The target was the phosphocarrier protein HPr from a Chloroflexota bacterium, and its sequence, possibly just one domain of the protein, was: MASIDLTVRNPSGLHARPAARFVQAAGRFSSKITVENLDREGSPSIDAKSILLVMTIGVGKGDRIRITALGDDAEPALEALREAVESGLGEPVGT

The starting design was a helical minibinder of 63 residues: MSERERKKALIEEFYERMRKKVKGELAPALAFVYNWLMANVDDFSEEELLELLEAIEEQIRRQ

In silico complex, binder last:
């Protein structure tokens, strides 16, 4: 089991199309992947492969998230998700 | 019918289709997404909204 903490920097956070891109990236891997919003009190850790659940944890621009993966491909899964999030999930970052 | 009214109709149709397919904890999550889409309806063109709704439906079908 491995995890990473990331700051989400794209304008829409994990809503709308960025949420779909995040879920699609997570779905490429067989590991069980969960995500939680570290900046939202009481945030559950939810299935990162469910777009409906991902949208419910209220991840906005500037929020920190924890992504946890368990399985044979956990490390490459976390690397792919880190790259997707850091690149902005299809939205510009750093403007 | 205004663009805003057309977009709301698309969200309503999306919700009605998906509520028949999702169960358990996903039903409240779908309701949350519906309310979020309605609250932010002005942030999308009609084309952008259609693309987003299709992407959500595709991800649900793959589950």
């Amino acid at each position: 089991m491995a995890s990473i903490d990331l700051t989400v920097r794209n304008p829409s956070g994990l809503h709308a199309r960025p949420a779909a891109r995040f879920v699609q990236a997570a779905g490429r891997f067989s590991s069980k992947i969960t995500v939680e919003n570290l900046d939202r009190e009481g945030s559950p850790s939810i299935d990162a492969k469910s777009i409906l659940l991902v949208m419910t944890i209220g991840v906005g621009k500037g929020d920190r998230i924890r992504i946890t993966a368990l399985g044979d491909d956990a490390e490459p899964a976390l690397e792919a998700l880190r790259e997707a999030v850091e690149s902005g999930l299809g939205e510009p970052v750093g403007t | 019918m205004s663009e805003r009214e057309r977009k709301k109709a698309l969200i309503e149709e999306f919700y009605e289709r998906m509520r028949k397919k999702v169960k358990g904890e996903l039903a409240p999550a779908l309701a949350f997404v519906y309310n979020w889409l309605m609250a932010n309806v002005d942030d999308f063109s009609e084309e952008e909204l259609l693309e987003l709704l299709e992407a959500i439906e595709e991800q649900i079908r793959r589950q």

The site brought together two stretches of HPr. One ran from H15 and A16 in a loop into a helix carrying R17, A20, R21, V23 and Q24. The other ran from S50 into a helix with a largely hydrophobic surface of I51, L52, L53, M55 and T56. The binder faced this site with its second and third helices. Every structure and outcome here came from a structure prediction model, and none was checked by experiment.

Each round made one substitution in the baseline, meaning the best design up to that point. Both chains have an L52, and other labels overlap too, so it is worth watching which chain is meant.

## Round 1: F32L

We began with F32L in the binder's second helix, and the modelled interaction got weaker. F32 had rested against the target's M55 and T56, whereas leucine reached only T56. The binder's L52 also lost touch with the target's R17. Leucine is hydrophobic too, but it probably covered this patch less well than the broad aromatic ring. F32 stayed.

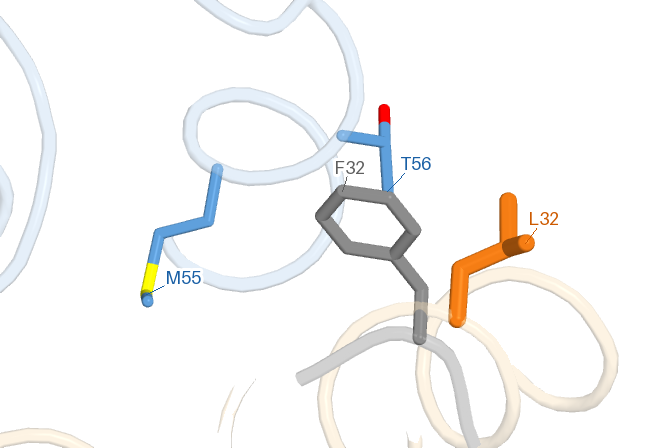
F32L beside the target's M55 and T56, with the old side chain in gray, the new one in orange and target residues in blue. The close-ups each come from a single predicted structure, whose polar contacts are dashed; the text goes by what most predictions agree on, which may be fewer bonds.

## Round 2: W36M

One turn along the same helix, W36M made the design less likely to bind, by the model. The tryptophan had spanned the target's H15, A16 and M55, linking both stretches of the site, while methionine only grazed M55. Contacts shifted elsewhere, including a new hydrogen bond from the binder's Q59 to the backbone of the target's K49, but these apparently could not make up for the ring. The baseline kept W36.

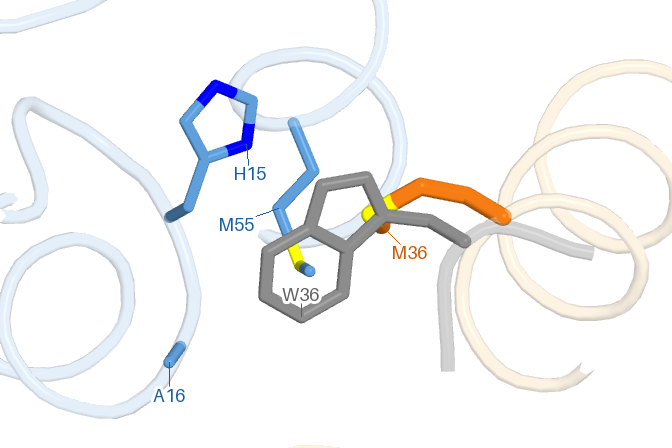
W36M with the target's H15, A16 and M55.

## Round 3: A29E

With A29E, also in the second helix, the predicted chance of binding fell sharply. Alanine had tucked its methyl group against the target's L52. With glutamate there, the model could not place the binder reliably, so there were no new contacts to read. A longer, charged side chain was plausibly a poor fit against that hydrophobic surface, and it was dropped.

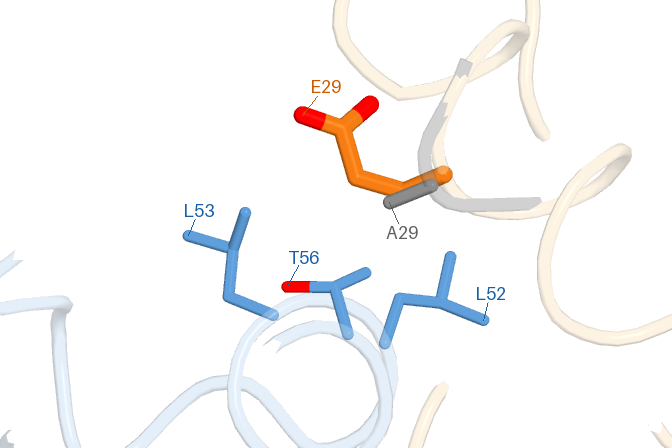
A29E near the target's L52, L53 and T56.

## Round 4: W36T

Back at position 36, W36T left the design much less likely to bind, by the model. No dependable arrangement of the complex emerged. Threonine is short, polar and branched near the backbone, and presumably could not cover the target's H15, A16 and M55 as tryptophan had. It was not kept.

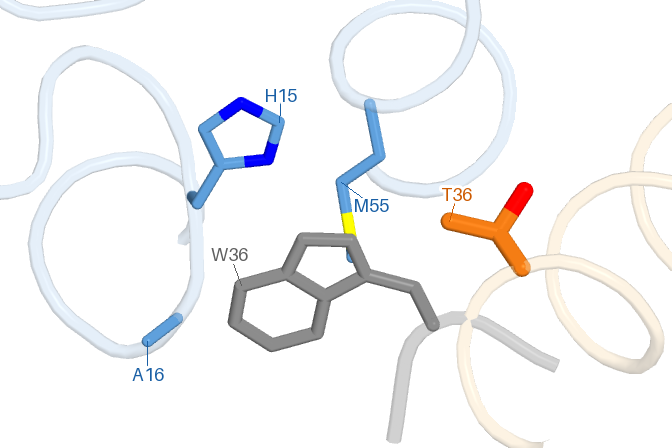
W36T with the target's H15, A16 and M55.

## Round 5: W36S

Next came W36S, and the modelled interaction got far weaker, again with the binder's placement uncertain. Taken together, the variants at this position suggested a need for a large nonpolar surface over the target's H15, A16 and M55. Methionine offered part of one and suffered less, while threonine and serine offered very little. The starting design remained the baseline.

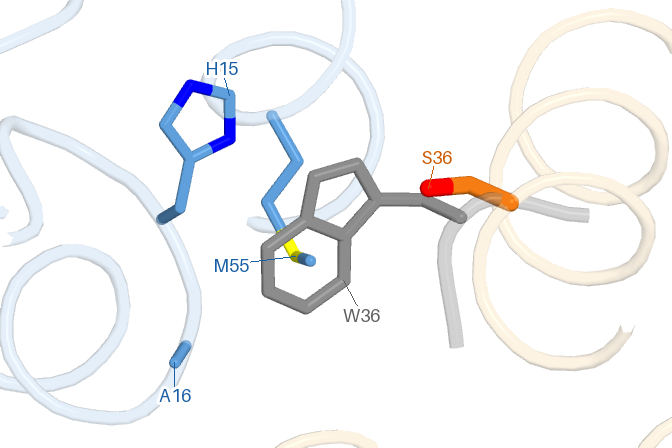
W36S with the target's H15, A16 and M55.

## Round 6: E48D

E48D, in the binder's third helix, strengthened the modelled interaction. Glutamate had only brushed the target's R17, but aspartate settled against it and formed a salt bridge. The charge was the same and the side chain one carbon shorter, so the gain probably came from better placement of the carboxylate.

The wider interface adjusted too. The binder's E25, L26 and E51 picked up contacts with the target's L53, L52 and R17, respectively, while the binder's F44, L52 and Q59 gave up contacts with the target's A16, R17 and V23. D48 entered the baseline.

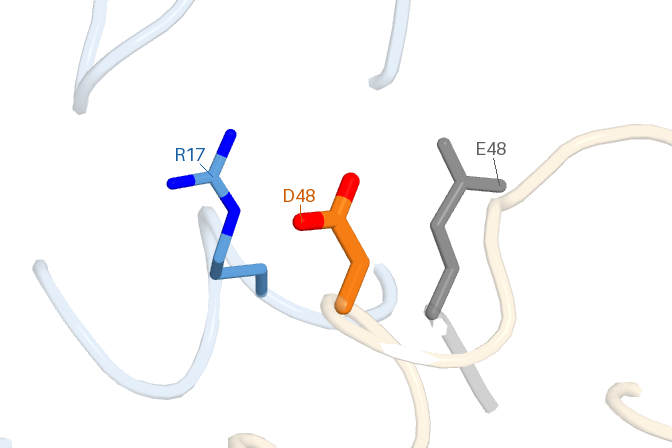
E48D beside the target's R17.

## Round 7: E51R

Reversing a charge in the third helix with E51R made predicted binding much less likely. E51 had lain against the target's R17 and formed a salt bridge with its R21. Arginine removed that pairing and put a positive charge close to R17. The binder's D48 also stopped packing against R17, and its Q59 lost hydrogen bonds to the target's backbone. Repulsion seemed the likeliest cause, and E51 stayed.

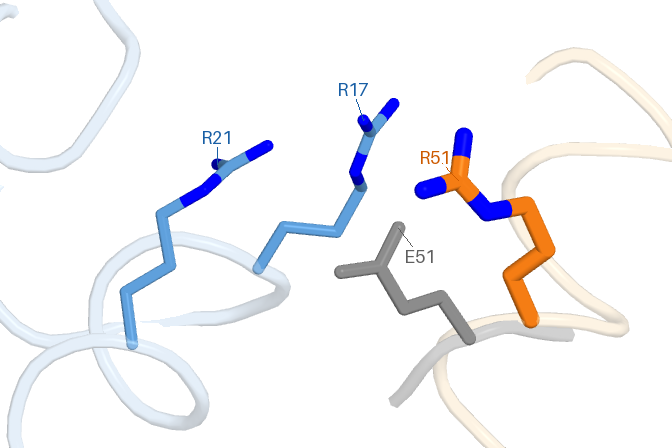
E51R with the target's R17 and R21.

## Round 8: L26V

In the second helix, L26V greatly weakened the modelled interaction. Leucine had touched both L52 and L53 of the target, but the shorter valine held only L52, and the binder's neighbouring E25 came away from L53 as well. Reach probably mattered here, and valine's lower preference for helices may have added to the cost. The baseline kept its leucine.

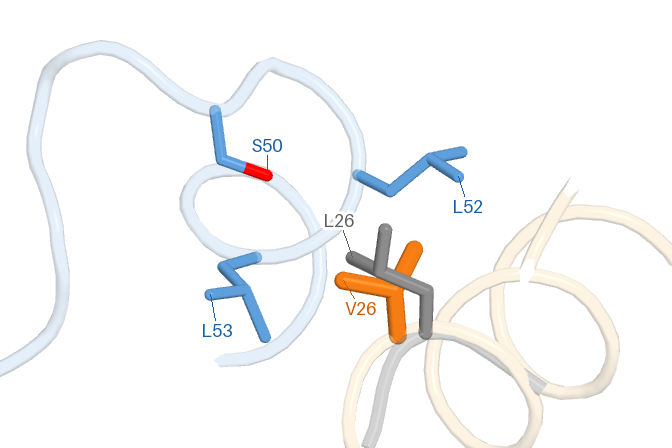
L26V near the target's S50, L52 and L53.

## Round 9: Q59E

Toward the end of the third helix, Q59E made the design more likely to bind, by the model. Glutamine had touched the target's S50 and I51 and hydrogen bonded to the backbone of K49 and I51. Glutamate gave up the K49 bond, kept the I51 bond, and added bonds to S50 and the backbone of the target's L52, which it also packed against.

These residues sit at the start of a target helix, where backbone NH groups are typically free to donate hydrogen bonds. A carboxylate suits such a place, which may explain the gain. Meanwhile the binder's L52 and I60 gained contacts with the target's I51 and L52, respectively, and its E25 and F32 lost theirs with the target's L53 and M55. E59 joined D48 in the baseline.

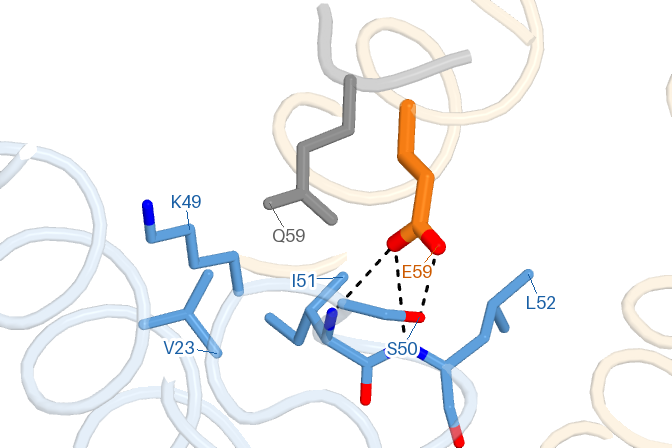
Q59E with the target's V23, K49, S50, I51 and L52.

## Round 10: F44A

F44A, in the loop between the second and third helices, lowered the predicted likelihood of binding. Neither the baseline's phenylalanine nor the alanine touched the target consistently, so the contacts did not explain the result. The ring may have supported the binder's own fold. F44 was retained.

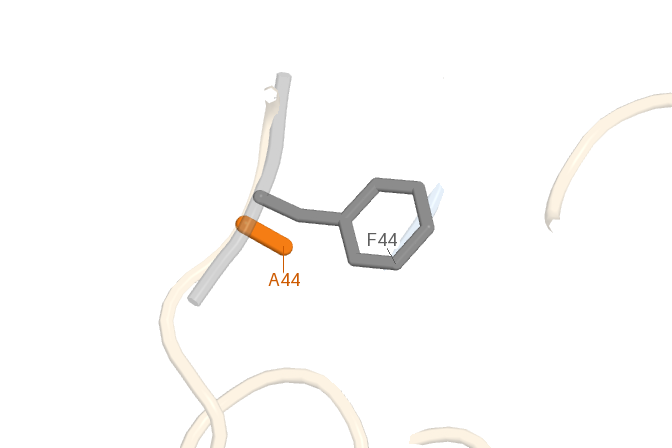
F44A, with no target residue close enough to be drawn.

## Round 11: A29Q

Returning to position 29 with A29Q, we saw the modelled interaction get weaker. Alanine had sat against the target's L52, whereas glutamine lay against L53 and T56. The binder's L30 and I60 both lost the target's L52, although its E51 gained a salt bridge with the target's R21. The longer side chain seemed to disturb close packing around that leucine. Glutamate, similar in size, had done worse still, perhaps because of its charge. A29 stayed.

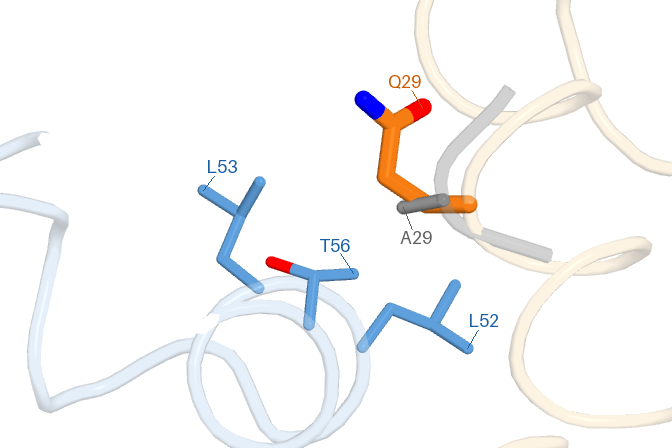
A29Q near the target's L52, L53 and T56.

## Round 12: E59W

After E59W, the design was far less likely to bind, by the model, which no longer settled on a trustworthy complex. Glutamate had hydrogen bonded to the target's S50 and to the backbone of its I51 and L52. Tryptophan could not accept those bonds and was probably too bulky for the spot as well. The baseline kept E59.

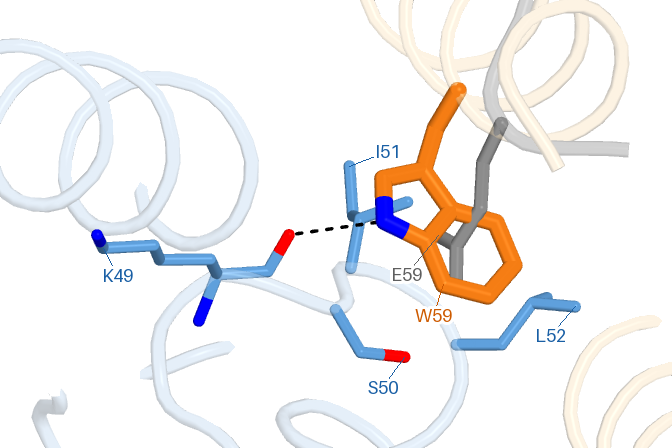
E59W with the target's K49, S50, I51 and L52.

## Round 13: R19K

R19K, in the binder's first helix, left the modelled interaction about the same. Neither side chain made lasting contact with the target. Exchanging one positive residue for another away from the interface evidently mattered little, and the baseline was unchanged.

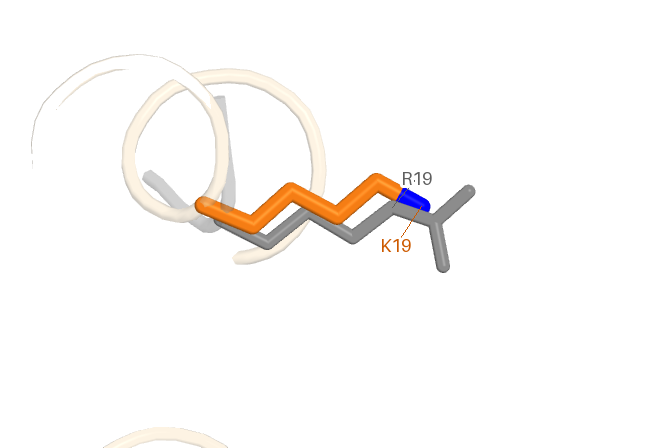
R19K, with no target residue near enough to be shown.

## Round 14: A55M

With A55M in the third helix, the modelled interaction got stronger. Alanine had scarcely reached the target's I51, while methionine extended across A20, V23, Q24 and I51. Its long, flexible, nonpolar side chain appeared to fill space left open between the two target helices. The binder's W36 also gained contact with the target's A16, and its E51 traded packing against the target's R17 for a hydrogen bond to Q24. M55 was carried forward with D48 and E59.

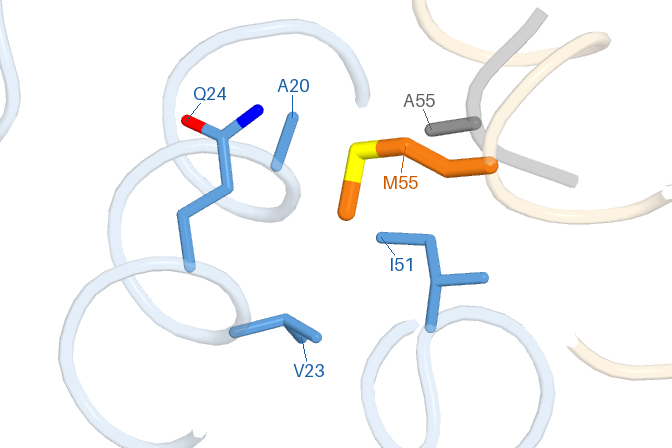
A55M with the target's A20, V23, Q24 and I51.

## Round 15: E25L

For E25L, in the second helix, the predicted chance of binding hardly moved. Glutamate had only skimmed the target's L53, and leucine found no regular partner, while the binder's W36 lost its contact with the target's A16. Position 25 seemed too peripheral for a hydrophobic side chain to help, so E25 remained.

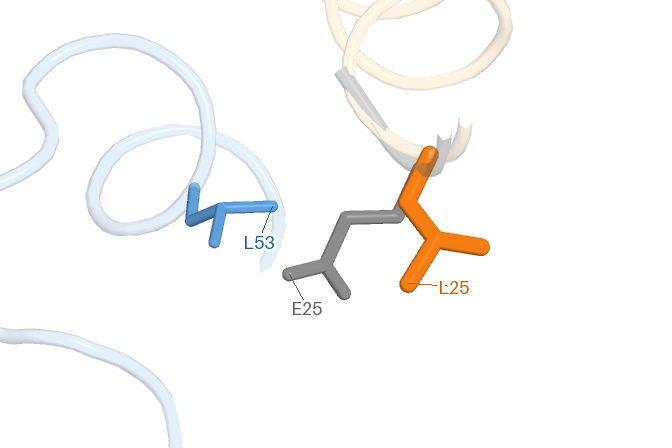
E25L near the target's L53.

## Round 16: L52V

Shortening the binder's L52 with L52V made no real difference to the modelled interaction. This third-helix leucine had touched the target's A16, I51 and M55, and valine kept only A16. The lost contacts apparently contributed little, perhaps because other binder residues also covered the target's I51 and M55. With nothing gained, the leucine stayed.

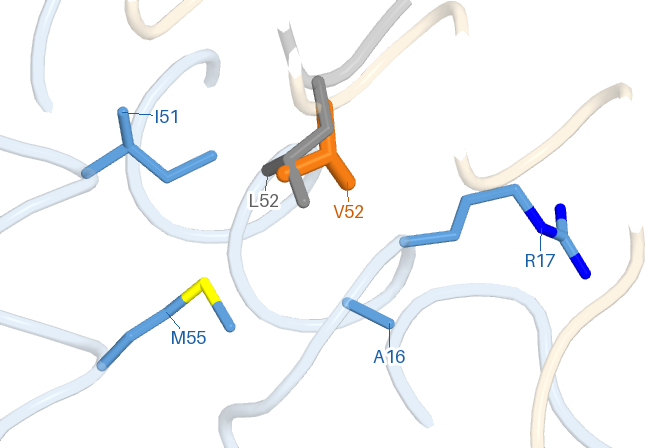
The binder's L52V with the target's A16, R17, I51 and M55.

## Round 17: E51L

E51L left the design about as likely to bind as the baseline, by the model. Glutamate's salt bridge to the target's R21 and hydrogen bond to Q24 gave way to leucine packing against R17 and A20. The negative charge therefore looked dispensable, with nonpolar contact perhaps compensating. This also suggested that the earlier arginine had done harm by adding positive charge, beyond simply removing a salt bridge. E51 was kept.

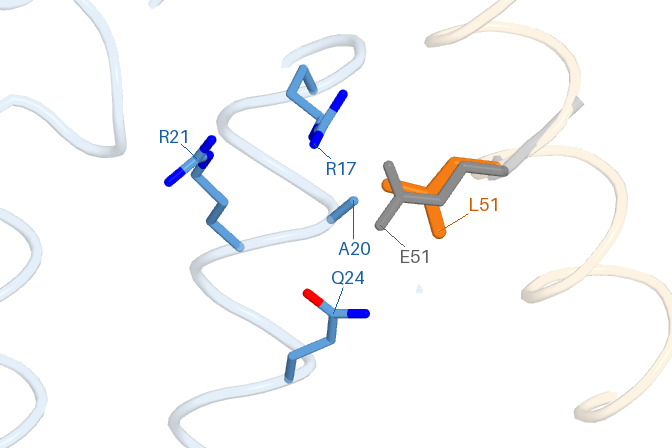
E51L with the target's R17, A20, R21 and Q24.

## Round 18: L30S

In the second helix, L30S weakened the modelled interaction. Serine still touched the target's L52, as leucine had, but the binder's I60 lost its hold on that residue. The binder's E25 and F32 gained contacts with the target's L53 and M55, without rescuing the result. A small polar side chain probably made a poorer hydrophobic enclosure for the target's L52, and L30 stayed.

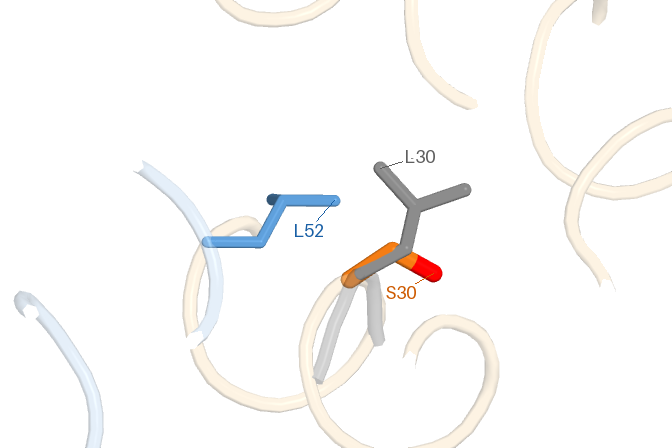
L30S beside the target's L52.

## Round 19: M55R

At the binder's position 55, M55R made binding less likely, by the model. Methionine had lain across the target's A20, V23, Q24 and I51, but arginine lost V23 and only grazed the rest. The binder's E51 gained a salt bridge to the target's R17 while losing its bond to Q24, and the binder's W36 lost the target's A16. Length alone seemed insufficient, since this mostly nonpolar patch offered little to a charged tip. The methionine was retained.

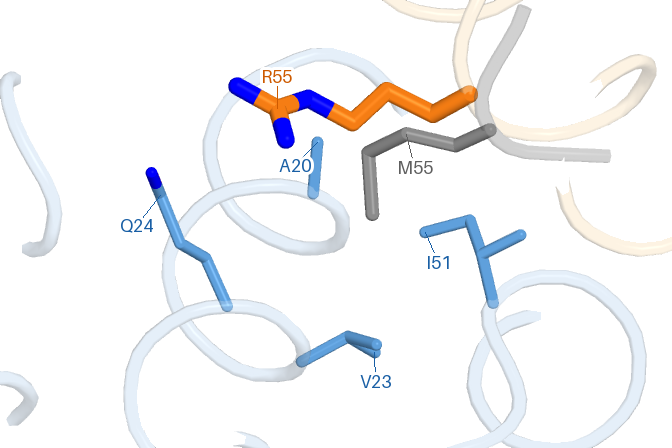
The binder's M55R with the target's A20, V23, Q24 and I51.

## The resulting design

The best design overall was the baseline set in round 14, carrying E48D, A55M and Q59E: MSERERKKALIEEFYERMRKKVKGELAPALAFVYNWLMANVDDFSEEDLLELLEMIEEEIRRQ

By the model, it was far more likely to bind than the starting design, and its interface was predicted with confidence.

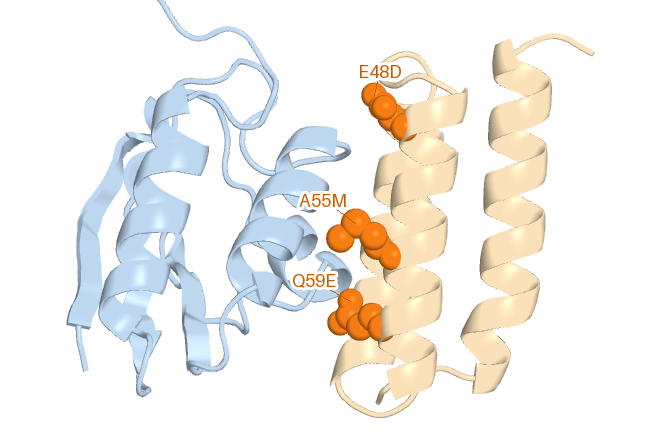
The whole final complex, with the target in pale blue, the binder in pale orange and the side chains that differ from the start as orange spheres.

## What this target asked of a binder

The predictions favored a hydrophobic core with well-placed acidic residues around it. On the binder's second helix, that meant leucine at 26 to reach the target's L52 and L53, and a small alanine at 29 and a leucine at 30 against the target's L52. It also meant phenylalanine at 32 by the target's T56, and tryptophan at 36 across the target's H15, A16 and M55. The binder's V33, I56 and I60 contributed contacts too, but were never varied.

On the third helix, the predictions favored aspartate at 48 to pair with the target's R17, and methionine at 55 to cover the target's A20, V23, Q24 and I51. At 59 they favored glutamate, to hydrogen bond with the target's S50 and the backbone of its I51 and L52. There was more freedom at binder position 51, which accepted glutamate or leucine, at 52, which accepted leucine or valine, and at the peripheral positions 19 and 25.

The predictions argued against smaller side chains at binder positions 26, 30, 32 and 36, long polar ones at 29, arginine at 51 or 55, and a bulky ring at 59. They also favored keeping the binder's F44, even though it made no consistent contact with the target in the final design.